# A minibinder against a Paenibacillus DUF2513 protein

The target is a DUF2513 domain-containing protein from Paenibacillus.

Target sequence: MKRDMELVIRILKVIEEYYTSRSFSLGLEDEGYEDVIVQYHLRIMTEAGLIIIDDVSTLADGKYYINGMTWYGHDFLDSARNEKVLTAAKEKAESKGFDFKSLPIDIIKELLTEGVKNLLECNVTK

Starting binder: GKPSIVNLRDYFEYLLELAPRSKGVSREIQREMREVWARRDEPGSDYAMAEVIAKALKAMSEEDAEIVARYFERRGLEAYRRHFLRQWRAVQ

Backbone model:
């Protein structure tokens, strides 16, 4: 399965909106995502430190239960959903011949952080 | 395109309420479910809930599962209905 950064962002947005205090399972079939793909992304997003999932492996249905988002996950989401920041990061990667969405996650975050800093520097001179 | 959300604690509570209507779910499993529910705010409760849910679902016949699925359908709880049927099929 290929990593899909649009799906990663969508999952983070869903967690932000729907997570309260207890674990939940997530399906995005009505949005065109097969469940096996969603569950794969939950696993790798956990490995990347974006989200927390619970061990409910005894249920044997191939679904993870989401138990929230990390600080890193929040910072990643907040920088990535700013359209000016996201566009600048994508354009910088592409201008150097890279596909932004295929970069290592740490490099994606660094480019997003750079985009935020550049916007603030344009505003800080006042 | 609304996301399909199943809260584990709410799902457990529904299954606990429906277990007495099942012919396959023994009184012993129902007692285990009540004990897990009583400790739902303690650490490890999600794991304990998952474990006893698996036992309950494994005990359900097709007729039992239809009762549960119809309950979710009548209440407009489609995400819970789909989630339940997937899990029940997986443990058979």
């Amino acid at each position: 399965m290929k990593r899909d950064m649009e799906l990663v962002i969508r999952i983070l947005k869903v967690i932000e909106e729907y997570y309260t205090s207890r674990s939940f399972s997530l399906g995005l079939e009505d949005e065109g995502y097969e469940d096996v793909i969603v569950q794969y992304h939950l696993r790798i997003m956990t490995e990347a430190g974006l989200i927390i999932i619970d061990d409910v492996s005894t249920l044997a249905d191939g679904k993870y239960y989401i138990n929230g988002m990390t600080w890193y996950g929040h910072d990643f989401l907040d920088s990535a959903r700013n359209e000016k920041v996201l566009t600048a990061a994508k354009e910088k990667a592409e201008s150097k011949g890279f596909d932004f969405k295929s970069l290592p996650i740490d490099i994606i975050k660094e480019l997003l952080t750079e985009g935020v800093k550049n916007l603030l520097e344009c505003n800080v001179t006042k | 395109g609304k996301p399909s959300i199943v809260n584990l604690r709410d799902y457990f509570e529904y299954l606990l309420e429906l277990a007495p209507r099942s012919k396959g779910v023994s009184r012993e499993i129902q007692r285990e479910m009540r004990e897990v529910w009583a400790r739902r705010d303690e650490p490890g409760s999600d794991y304990a809930m998952a474990e006893v849910i698996a036992k309950a679902l494994k005990a359900m016949s097709e007729e039992d599962a239809e009762i549960v699925a119809r309950y979710f359908e009548r209440r407009g709880l489609e995400a819970y209905r789909r989630h339940f049927l997937r899990q029940w099929r997986a443990v058979q």

All structures and outcomes here are computed predictions, and none has been tested by experiment.

## The strand edge and its surroundings

The first candidate is Ser4Arg, and it would seem to leave predicted affinity where it was. Binder position 4 sits in the first strand, where its backbone hydrogen-bonds to the target's Gly27. Arginine keeps that pairing and adds a salt bridge to the target's Glu29, but it also comes near the target's Lys63. Attraction and repulsion may roughly cancel, and the starting design remains the current lead.

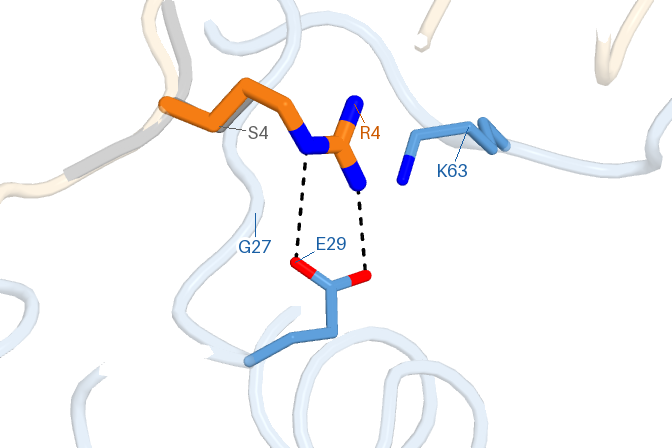
Ser4Arg beside the target's Gly27, Glu29 and Lys63, with the old side chain in gray, the new one in orange and target residues in blue. These views use one predicted model apiece and draw its polar contacts as dashes; a bond that most other predictions lack is treated as absent in the text.

Taken alone, the Arg86Gln variant may well bind as tightly as the current lead in the model. In the binder's fifth helix, Arg86 forms salt bridges with the target's Glu29 and Asp35 while lying close to Lys63. Glutamine trades all this for a hydrogen bond to Asp35, so the charge here appears dispensable. The swap is not kept.

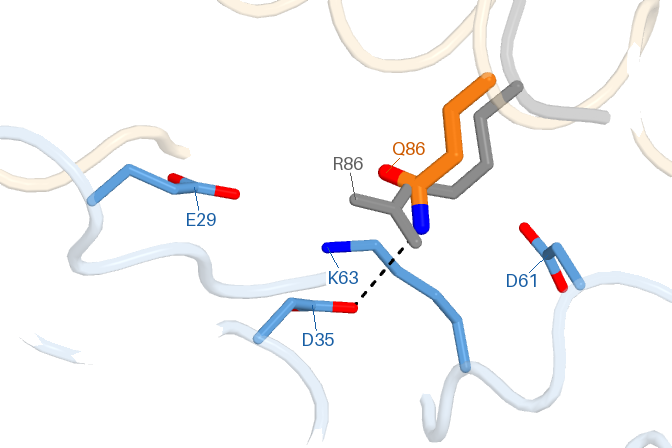
Arg86Gln with the target's Glu29, Asp35, Asp61 and Lys63.

Arg40Lys is predicted to render the binder no more or less sticky. Either side chain in this binder loop only grazes the target's Arg22, and the charge is unchanged, so there is little to gain or lose. Arg40 stays.

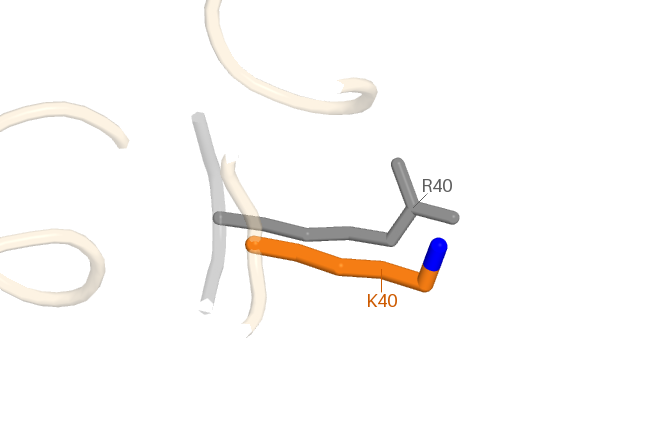
Arg40Lys, with no target residue near enough to be drawn.

It would seem that Gly1Gln+Ala50His leaves computed affinity about the same. Gln1 rests on the target's Glu31, which the terminal glycine hardly reached. In the third helix, Ala50 lies against the target's Val56 and Leu59, whereas histidine hydrogen-bonds to Asp54 and leans on Tyr65. The binder also gains polar contacts with the target's Arg22 and loses others at Ser23 and Asp61. This looks like an even exchange, and neither swap is carried forward.

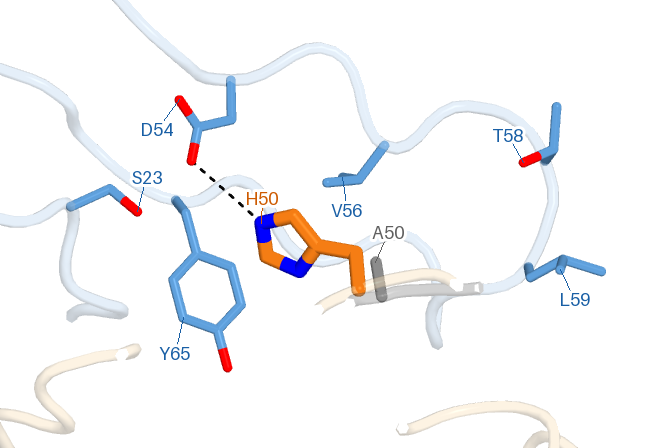
Ala50His among the target's Ser23, Asp54, Val56, Thr58, Leu59 and Tyr65.

The Lys2Tyr+Leu8Val variant is expected to bind about as tightly as the current lead. Binder residue 2 skims the target's Asp30 and Glu31 with either side chain. In the first helix, Val8 preserves leucine's backbone hydrogen bond to the target's Ser23 and its contact with Tyr65, and now nestles against Ser23 too. A smaller hydrophobic residue seems to serve, but the starting design stays in place.

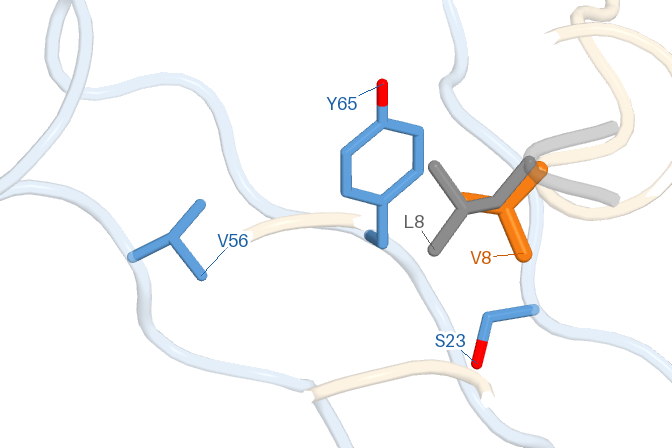
Leu8Val next to the target's Ser23, Val56 and Tyr65.

Ser4Arg+Gln87Val renders the modelled binder stickier toward the target. Arg4 now bridges to both Glu29 and Asp35 on the target, without the close approach to Lys63, while the binder's Arg86 lets go of Glu29. In the fifth helix, Gln87 had touched the target's Leu59 and hydrogen-bonded to Asp61; valine merely brushes Ala60.

Since Ser4Arg alone made no difference, Val87 seems to contribute, perhaps by letting the binder settle so that Arg4 fits the acidic patch. Valine is never tried alone, so its own effect cannot be separated from a joint one. This candidate becomes the current lead, with both swaps.

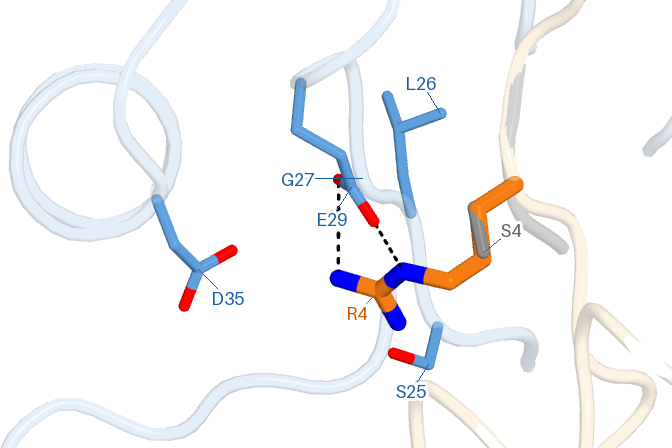
Ser4Arg with the target's Ser25, Leu26, Gly27, Glu29 and Asp35.

## The helices facing Arg22, Asp54 and Leu59 of the target

It would seem that Asp46Asn leaves predicted affinity higher. In the binder's third helix, Asp46 has a salt bridge to the target's Arg22 and hydrogen bonds to Ser23, but it sits beside another carboxylate, the target's Asp54. Asparagine is nearly the same shape, is neutral and can donate a hydrogen bond. It gives up the salt bridge, keeps hold of Ser23 and bonds to Asp54, while the binder's neighbouring Tyr47 gains a hydrogen bond to the target's Thr58. Turning a repulsion into a hydrogen bond is the likely benefit, and Asn46 joins the current lead.

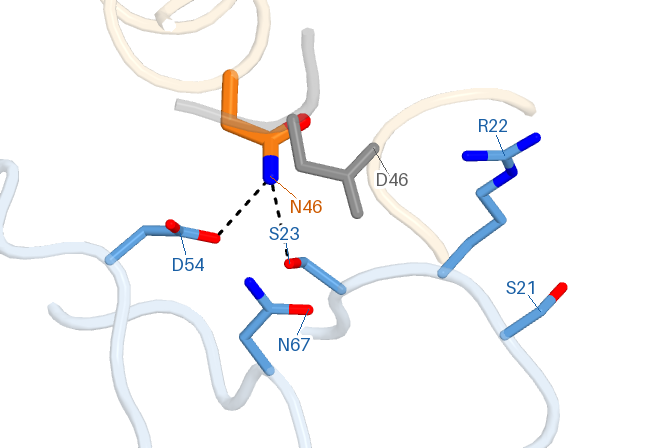
Asp46Asn amid the target's Ser21, Arg22, Ser23, Asp54 and Asn67.

Taken alone, the Asn46Leu variant may well bind less tightly than the current lead in the model. Leucine lies against the target's Asp54 and Val56 but cannot make asparagine's hydrogen bonds to Ser23 and Asp54. The binder also loses hydrogen bonds from Leu8 to Ser23, Tyr47 to Thr58 and His83 to Ser25. Removing the negative charge is apparently not enough: the site seems to need a polar partner. Asn46 stays.

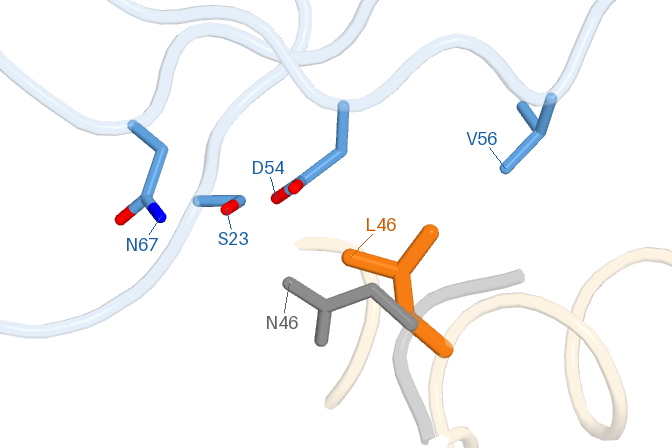
Asn46Leu with the target's Ser23, Asp54, Val56 and Asn67.

Arg9Glu+Arg86Ser is predicted to make the binder neither more nor less sticky. Arg9, in the first helix, lies against the target's Arg22, and glutamate turns that like-charge pairing into a salt bridge. Ser86 gives up arginine's bridge to the target's Glu29 and hydrogen-bonds to Lys63. The swaps may offset each other, or these charges may simply matter little. Neither is kept.

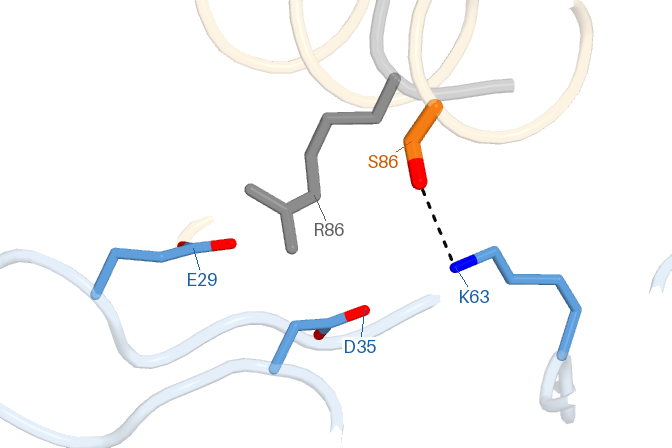
Arg86Ser near the target's Glu29, Asp35 and Lys63.

It would seem that Leu8Glu+Asn46Gln lowers computed affinity. Glu8 keeps the backbone bond to the target's Ser23, but puts a charge against Tyr65 where leucine offered a hydrophobic surface. The longer Gln46 still bonds to the target's Asp54 but no longer to Ser23, and the binder's Tyr47 and Glu51 lose contacts with the target's Thr58–Leu59 loop. Either swap could be responsible, and both are dropped.

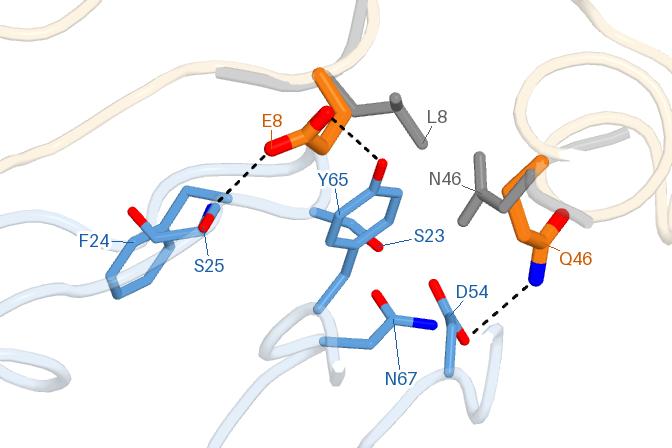
Leu8Glu+Asn46Gln with the target's Ser23, Phe24, Ser25, Asp54, Tyr65 and Asn67.

Tried on this newer background, the Arg86Gln variant is expected to bind as tightly as the current lead. Glutamine replaces the salt bridge to the target's Glu29 with hydrogen bonds to Glu29 and Lys63. Position 86 again looks tolerant, and Arg86 stays. Tyr47 and Glu51 lose the same loop contacts as in the previous candidate, so those losses alone are a poor explanation for its decline.

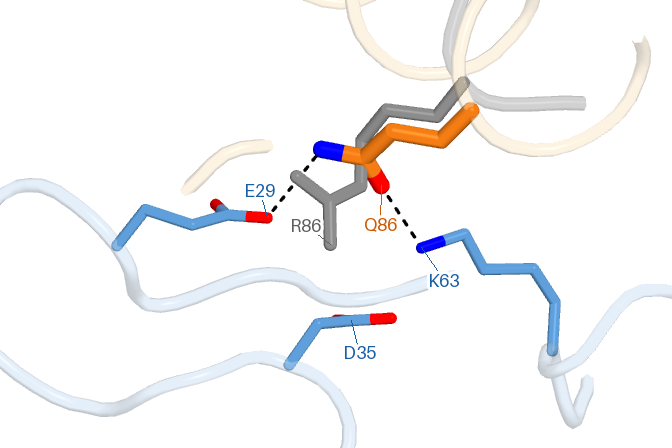
Arg86Gln beside the target's Glu29, Asp35 and Lys63.

Arg9Lys+Ala54Arg renders the modelled binder less sticky. Lys9 still rests on the target's Arg22. In the binder's third helix, Ala54 scarcely reaches the target's Leu59, whereas arginine presses against it and hydrogen-bonds to its backbone. The binder's Asp10 gains a salt bridge to Arg22, and its His83 loses the bond to Ser25. These contacts do not clearly explain the decline, and the current lead is unchanged.

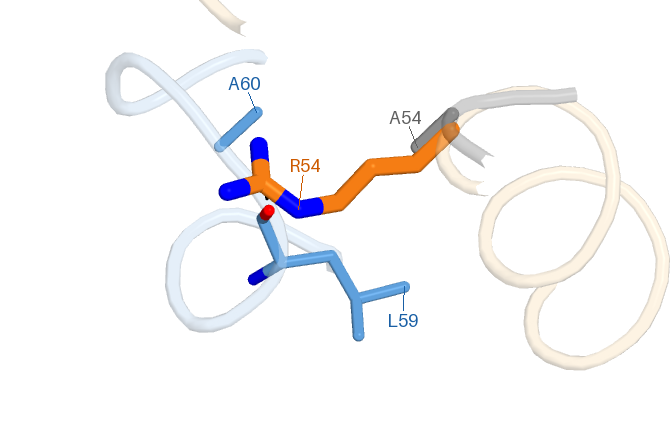
Ala54Arg against the target's Leu59 and Ala60.

## The side chains of the binder's first strand

It would seem that Arg4Gln leaves predicted affinity lower. The backbone pairing with the target's Gly27 survives, but neutral glutamine cannot form the salt bridges to Glu29 and Asp35. The binder's Arg82 also loses its bridge to Glu29. On this background the acidic patch appears to need a positive partner, so Arg4 stays.

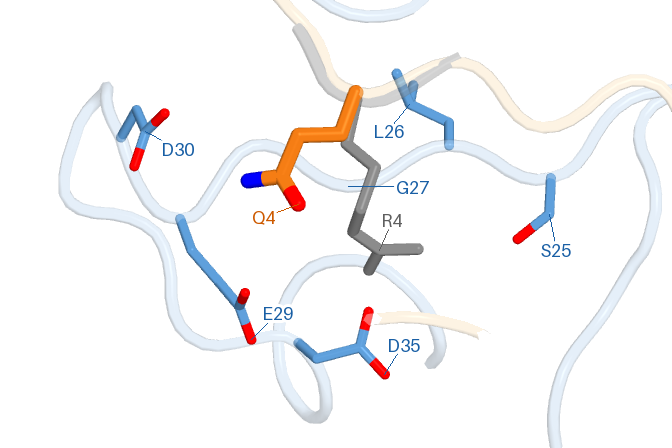
Arg4Gln with the target's Ser25, Leu26, Gly27, Glu29, Asp30 and Asp35.

Taken alone, the Arg4Lys variant may well bind far less tightly than the current lead in the model. Lysine keeps the charge and the Gly27 pairing, but bridges to the target's Asp30 instead of Glu29 and Asp35, and Arg82 again loses Glu29. Charge alone therefore seems insufficient; arginine's broad guanidinium group is probably better at spanning the carboxylates. The contacts leave it unclear why lysine fares worse than glutamine. The swap is dropped.

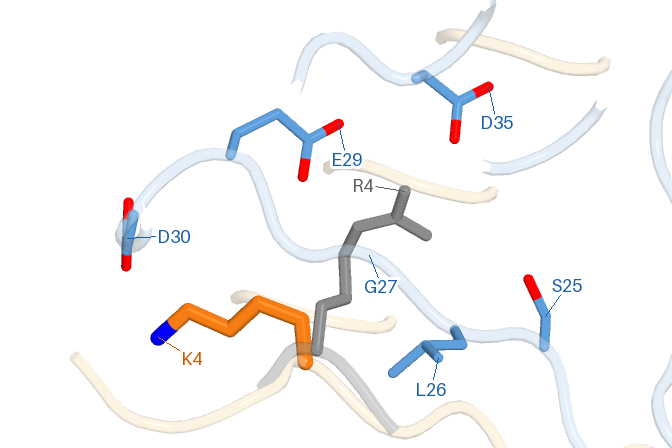
Arg4Lys with the target's Ser25, Leu26, Gly27, Glu29, Asp30 and Asp35.

Arg4Ser+Lys23Pro is predicted to make the binder far less sticky. Serine retains the Gly27 pairing but neither salt bridge. Binder position 23 lies in a loop and makes no lasting contact with the target as either residue. Losing Arg4 fits the previous results, though proline could also affect the binder's own shape. Neither swap is kept.

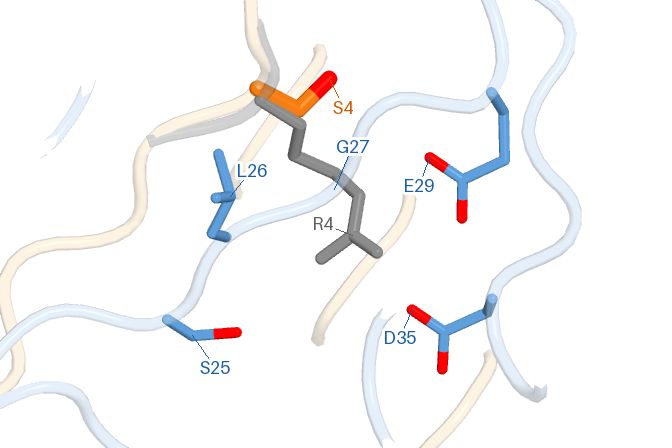
Arg4Ser with the target's Ser25, Leu26, Gly27, Glu29 and Asp35.

It would seem that Asn7Tyr raises computed affinity. Asn7, in the same strand, makes only glancing contact with the target's Arg22, Ser23 and Phe24. Tyrosine lays its ring against Arg22 and Phe24 and hydrogen-bonds to the backbone of the target's Tyr18. Aromatic rings suit both arginine and phenylalanine as neighbours, so the gain plausibly comes from covering a surface that asparagine left unused. Tyr7 is carried forward.

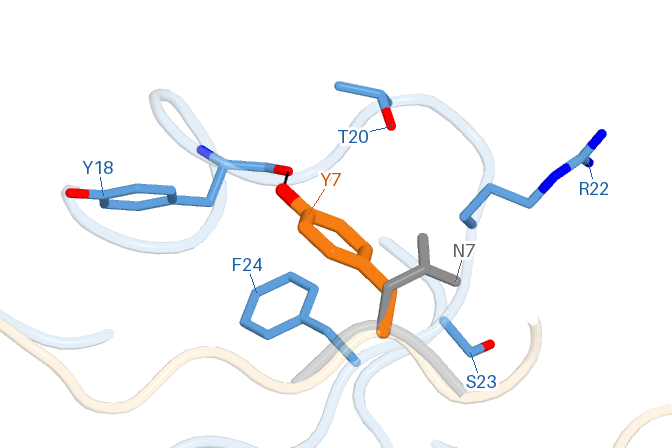
Asn7Tyr against the target's Tyr18, Thr20, Arg22, Ser23 and Phe24.

## What this target wants

The best design overall carries Ser4Arg+Asn7Tyr+Asp46Asn+Gln87Val. It is predicted to bind far better than the starting design, and its interface is modelled with confidence.

Final binder: GKPRIVYLRDYFEYLLELAPRSKGVSREIQREMREVWARRDEPGSNYAMAEVIAKALKAMSEEDAEIVARYFERRGLEAYRRHFLRVWRAVQ

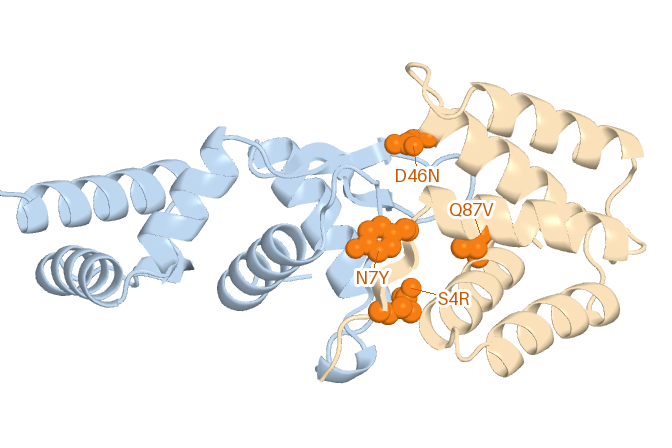
The whole final complex, with the target in pale blue, the binder in pale orange and the side chains that differ from the start as orange spheres.

The predictions favor an interface built on backbone pairing, from binder positions 4, 6 and 8 to the target's Gly27, Ser25 and Ser23. Along that edge, they favor arginine at 4, together with valine at 87, to engage the target's Glu29 and Asp35, and tyrosine at 7 to cover its Arg22 and Phe24. Ile5 and Leu8 supply hydrophobic contact with the target's Tyr18, Phe24 and Tyr65. At binder position 46, the preference is for a short, neutral amide that can bond to both Ser23 and Asp54 of the target.

The predictions argue against glutamine or lysine in place of Arg4, and against an acid or leucine at 46. Ser4 with Pro23, Glu8 with Gln46, and Lys9 with Arg54 are also disfavored, though only as pairs. Binder positions 40 and 86 tolerate the swaps tried. An added salt bridge is no guarantee of higher predicted affinity here; what seems to count is a side chain whose length and bonding geometry fit its partners.